Designing a minibinder against ribosome-binding factor A

A phenylalanine in a surface loop marks this site on bacterial ribosome-binding factor A. The first helix of a 65-residue, three-helix minibinder starts against that ring and runs across the neighbouring strands and helices of the target. All structures and effects described here come from computation, not from experiment.

Target sequence: MPLLKRSEQLEKSLIREINNIIYRKINDPRIKFVTITRIKVSSDLRYADIFVTIFNDKAQQIKTLKGLKSATKFIRGELGKDIKLRYVPNIKFIIDEDLERQYKLLNIITEVNEQQSNLKKDKNNE

Starting binder: SRDLAYLRHLLAILQRFAEWGIPDMVDEVLARYRRGLEKVDKDDPAFQRFYPYFERFYRRFLASR

Co-folded model of the target and the binder:
Amino acid sequence: MPLLKRSEQLEKSLIREINNIIYRKINDPRIKFVTITRIKVSSDLRYADIFVTIFNDKAQQIKTLKGLKSATKFIRGELGKDIKLRYVPNIKFIIDEDLERQYKLLNIITEVNEQQSNLKKDKNNE
Amino acid sequence: SRDLAYLRHLLAILQRFAEWGIPDMVDEVLARYRRGLEKVDKDDPAFQRFYPYFERFYRRFLASR
Repeated sequence: MPLLKRSEQLEKSLIREINNIIYRKINDPRIKFVTITRIKVSSDLRYADIFVTIFNDKAQQIKTLKGLKSATKFIRGELGKDIKLRYVPNIKFIIDEDLERQYKLLNIITEVNEQQSNLKKDKNNE
Repeated sequence: SRDLAYLRHLLAILQRFAEWGIPDMVDEVLARYRRGLEKVDKDDPAFQRFYPYFERFYRRFLASR
């Protein structure tokens, strides 16, 4: 239990730091509307899967992922300045598919409520 | 509208960070949400239907900080 809690604290700290680096220190025009939403660090702390969500269409998401990949060395360099780790993990950026599903579901629910509201108004006016 | 779709996207992110218990990131996304609100047409019926979902989420999960 304590080791699991420390792993989660590290992952939460990395989420904060990488989001800050992307938001404040990267000027690549391909990297916009990006949020780091989850990080899985390997048990040996040498590798990290960085899950991202990108508010854009699929074509722009591909460009953004290429920008993030090209920025990997810069991001790792910045992490080395701000993190109390002996080793900065190798990082890989991955789309957060679970969050994308949650976002799509929220849009569907909102549209259904709109349709039901309009149907009630039409019946009342009849 | 794209502005309202962005607020819906931010709500999904807020739900993730609130569930994980990452308050600094909740505060950061809330700041983005507030700036996004400045761009949205608040008289848009779609916004009026969306806002109660955010407000309910805010009261349940974020008001306690």

Each mutant is made from, and compared with, the baseline: the best design so far, initially the starting binder.

Y6L is predicted to bind more weakly. In the binder's first helix, Tyr6 rests against target Phe33 and Phe55, whereas leucine reaches only Phe55. The larger aromatic side chain probably spans the two rings better. Binder Asp24 also loses its packing against target Arg16.

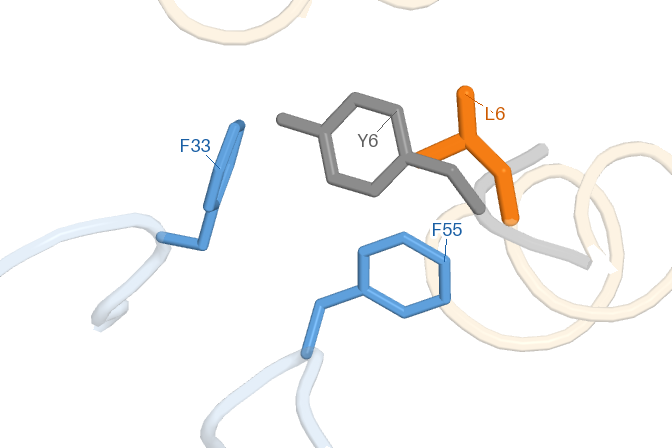
Y6L beside target Phe33 and Phe55, with the old side chain in gray, the new one in orange and target residues in blue. In every panel, a dashed line is a polar contact in that particular model; the text goes by what most predictions agree on, which may be fewer bonds.

R49H, in the third helix, gives a poorer predicted binder. Arginine lies against target Asn113 and Glu114, while the shorter, mostly neutral histidine keeps only Glu114. Elsewhere, binder Phe50 gains contact with target Thr110, but binder Asp24 loses its salt bridge to target Arg16, so the cost may not be purely local.

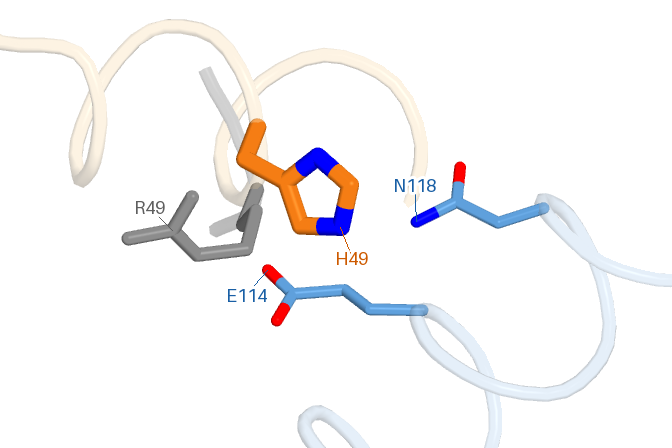
R49H near target Glu114 and Asn118, with the old binder laid onto the new pose.

With E28V, predicted binding is greatly reduced. Glu28, in the binder's second helix, only grazes target Tyr23, and valine has equally little to do with target Asn20. Binder Arg16 even gains a salt bridge to target Asp98, and binder Arg32 meets target Tyr23. These contacts do not explain the drop.

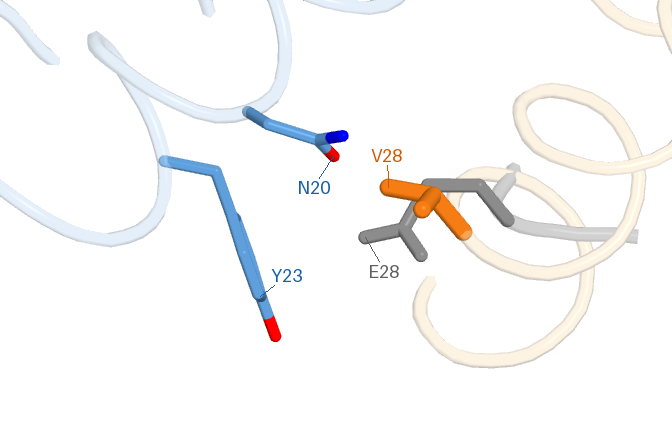
E28V with target Asn20 and Tyr23.

R16F is predicted to bind far more weakly. Binder Arg16, in the first helix, forms a salt bridge with target Asp96 and lies along target Leu99. The mutant cannot be placed reliably on the target. Phenylalanine keeps a hydrophobic surface but has no charge, which likely suits this acidic patch poorly.

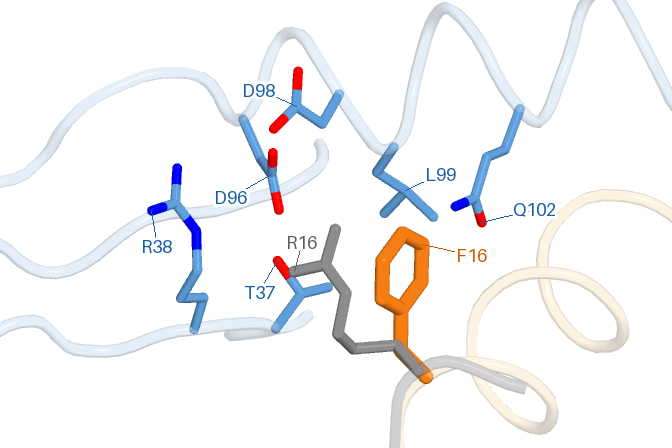
R16F among target residues including Asp96, Asp98 and Leu99.

The conservative change L11I reduces predicted binding. Leu11, in the binder's first helix, brushes target Leu106, and isoleucine makes no lasting contact. A new hydrogen bond from binder Arg35 to target Tyr23 does not compensate. Leucine's shape may matter for the binder's own packing as well as for the interface.

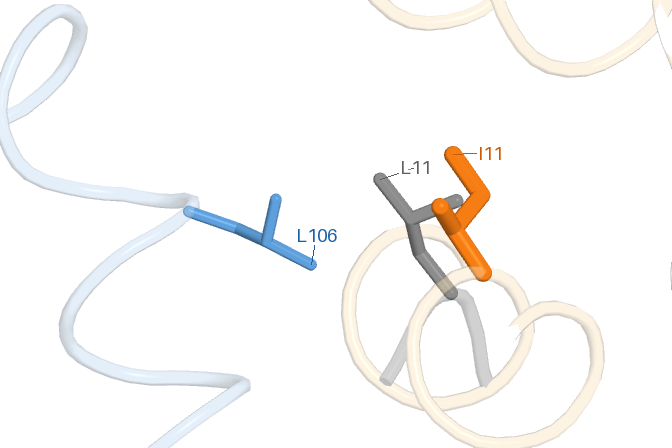
L11I beside target Leu106.

A5V makes a much poorer predicted binder. Binder Ala5 sits against target Phe55, and with valine no dependable complex emerges. Valine branches right next to the backbone, which may crowd the ring or strain the first helix.

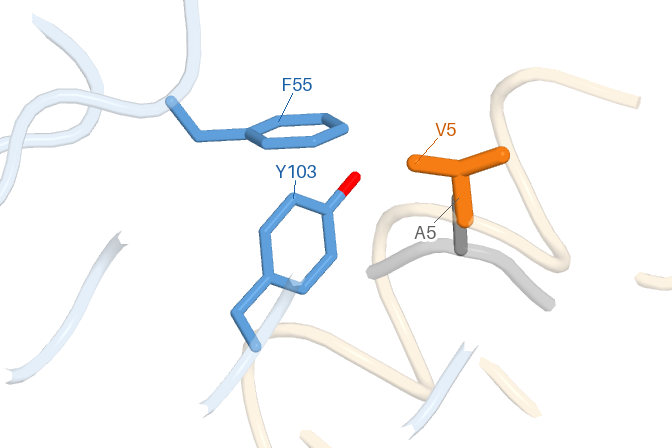
A5V with target Phe55 and Tyr103.

A5Q leaves predicted binding essentially unchanged. Glutamine contacts target Phe55 as alanine does, suggesting that there is room for a longer side chain if it is slim at its base. The baseline keeps alanine.

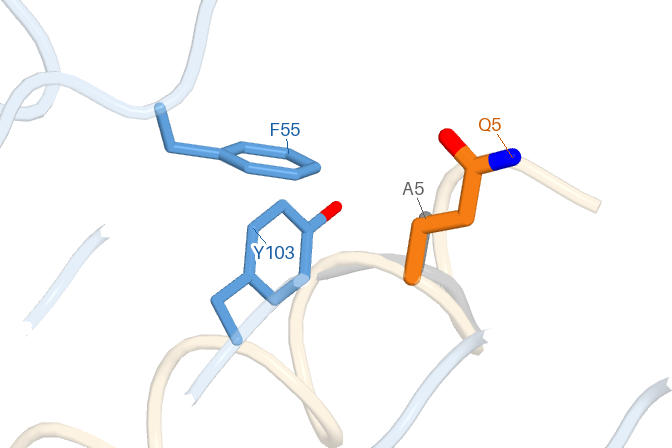
A5Q with target Phe55 and Tyr103.

The W20P mutant is predicted to bind more weakly. At the end of the binder's first helix, Trp20 lies against target Ile15 and Arg38 and makes a backbone hydrogen bond to target Lys12. Proline holds none of these. Binder Phe17 also loses target Ile15, and binder Met25 loses target Arg16, so proline may distort the helix end as well as removing a large ring.

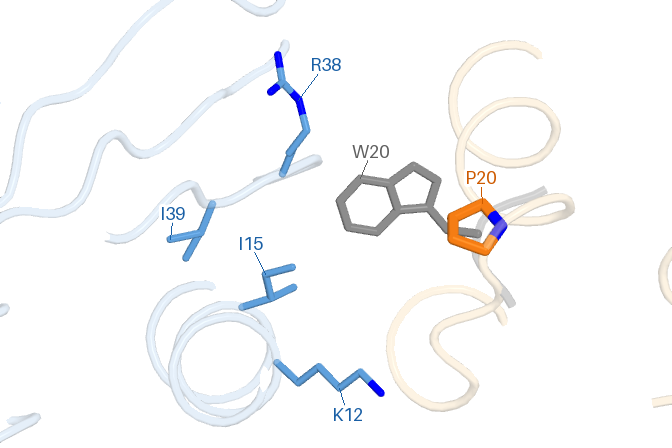
W20P with target Lys12, Ile15, Arg38 and Ile39.

Predicted binding falls sharply with A12W. Ala12, midway along the binder's first helix, nestles against target Leu99 and Tyr103. With tryptophan the binder has no convincing placement, probably because the helix lies too close to the target here to admit an indole.

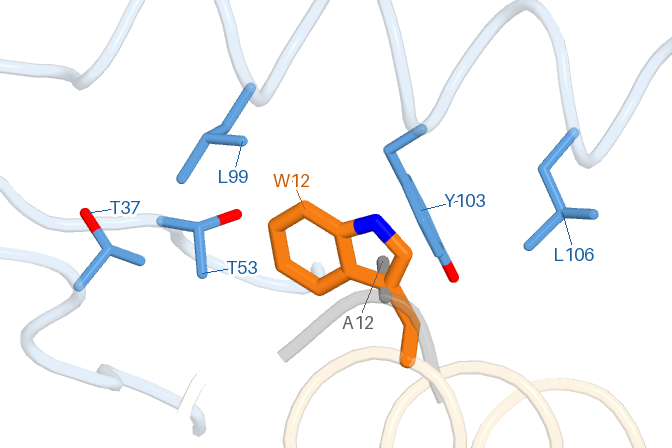
A12W among target Thr37, Thr53, Leu99, Tyr103 and Leu106.

F17M is a far poorer predicted binder. The ring of binder Phe17 covers target Ile15 and the strand residues Thr35 and Thr37, whereas the mutant's position on the target is uncertain. Methionine is also hydrophobic, so this surface appears to call for something broad and rigid as well.

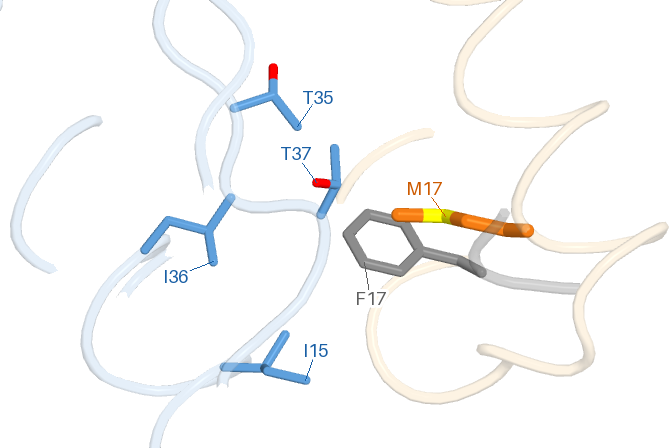
F17M with target Ile15, Thr35, Ile36 and Thr37.

L11K reduces predicted binding greatly. Binder Leu11 has only its light contact with target Leu106, yet lysine leaves the complex poorly defined. That contact alone hardly explains the result. A charge may be disruptive where leucine helps the binder's helices fit together.

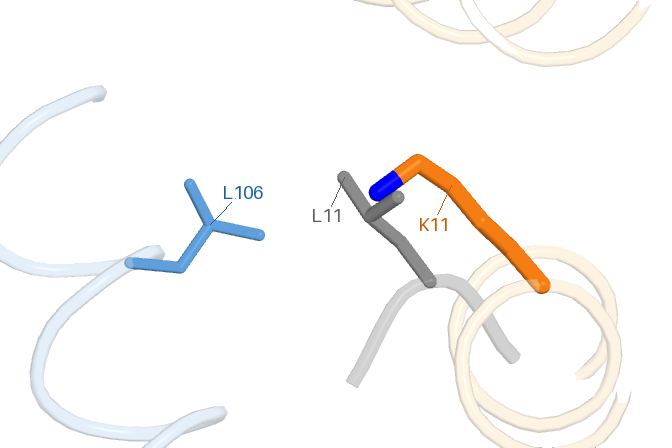
L11K beside target Leu106.

With R16Y, the design is predicted to bind much more weakly. The change removes the arginine that pairs with target Asp96 and leans on target Leu99, and no trustworthy arrangement takes its place. Tyrosine adds a hydroxyl to the ring tried earlier, but that seems no substitute for a flexible, positive side chain.

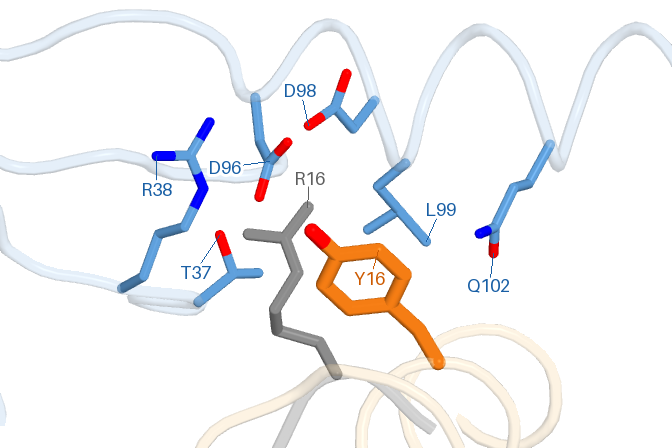
R16Y among target residues including Asp96, Asp98 and Leu99.

A5N is predicted to bind more tightly and becomes the baseline. Asparagine rests on target Phe55, as alanine does, and no new contact accounts for the gain. Taken with the valine and glutamine mutants, it suggests that a short amide without branching next to the backbone fits well beside the ring.

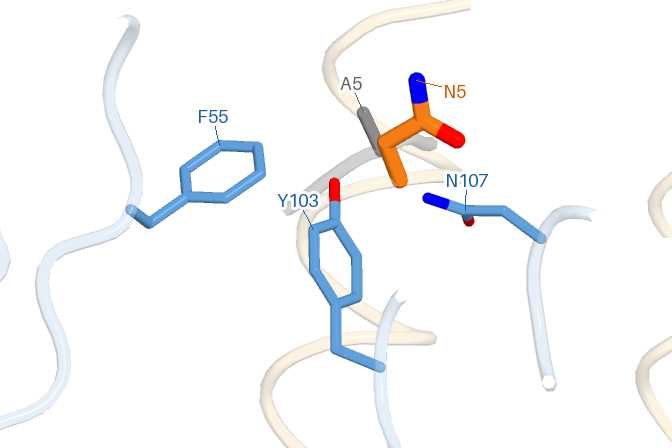
A5N with target Phe55, Tyr103 and Asn107.

Adding R16N to the A5N baseline gives a much poorer predicted binder. Where arginine reaches target Asp96 and Leu99, asparagine is short and neutral, and the mutant finds no reliable position. Like the aromatic replacements, it points to a need for arginine's charge, its reach, or both.

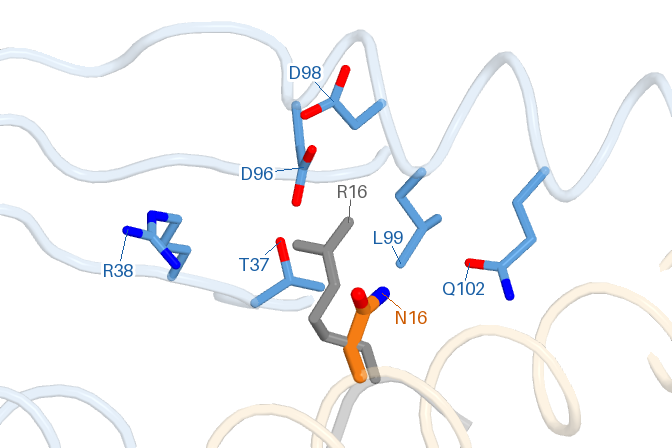
R16N laid onto the earlier design's pose, near target Asp96, Asp98 and Leu99.

Predicted binding stays about the same with Q15I. Gln15, in the binder's first helix, has no persistent partner on the target, while isoleucine touches target Gln102. An added contact with this polar side chain apparently counts for little, and the change is not kept.

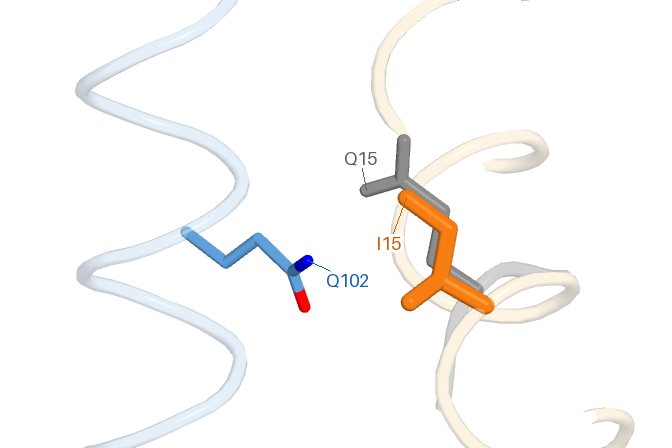
Q15I beside target Gln102.

I22L improves predicted binding and joins A5N in the baseline. In the loop after the binder's first helix, leucine meets target Lys12 and Ile15, just as isoleucine does. The differences lie farther off: binder Arg8 trades packing against target Thr110 for a salt bridge to target Glu111, while binder Arg49 and Phe50 settle onto Thr110. Leucine's shape may let the whole binder seat a little differently.

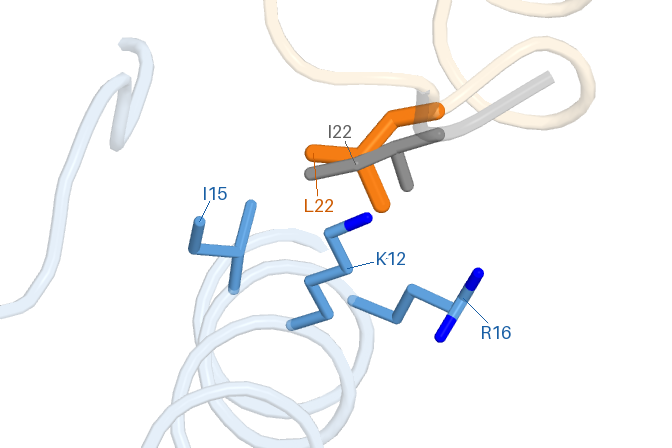
I22L with target Lys12, Ile15 and Arg16.

The best design carries A5N and I22L. It is a far better predicted binder than the start, and its interface is modelled with confidence.

Final binder: SRDLNYLRHLLAILQRFAEWGLPDMVDEVLARYRRGLEKVDKDDPAFQRFYPYFERFYRRFLASR

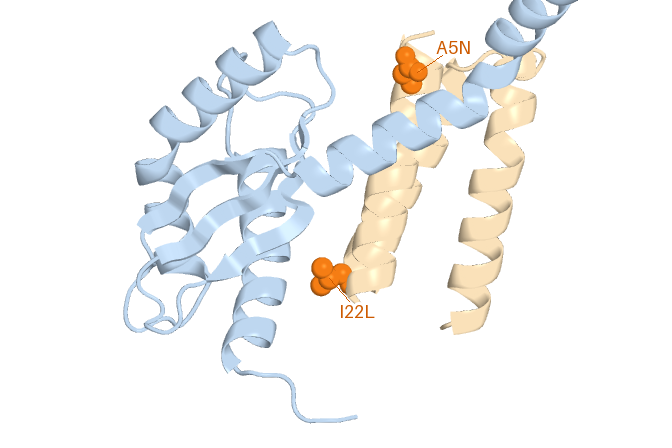
The final complex, with the target in pale blue, the binder in pale orange and the side chains changed by A5N and I22L as orange spheres.

The predictions favor a binder whose first helix carries most of the interface. Around target Phe55 and Phe33, they prefer asparagine at binder position 5 and an aromatic residue at 6. Position 12 does better small, against target Leu99 and Tyr103, while binder Phe17 and Trp20 supply broad rings near target Ile15, Thr37 and Arg38. Leucine is the preferred residue at 11, next to target Leu106, and at 22, next to target Lys12 and Ile15. Arginine outperforms every replacement tried at 16, although in the final model it keeps its contact with target Leu99 without the salt bridge to Asp96.

Binder Arg8, His9, Ile13, Asp24 and Met25 also contact the target in the final model, as do Phe50 and Tyr53 near target Thr110, but their alternatives are untested. Binder Arg49 and Glu28 are worth keeping on the predicted evidence, the latter despite its scant contact. The predictions disfavor branching next to the backbone at 5 or 11, a positive charge at 11, bulk at 12, a neutral residue at 16, the loss of the ring at 6 or 17, and proline at 20.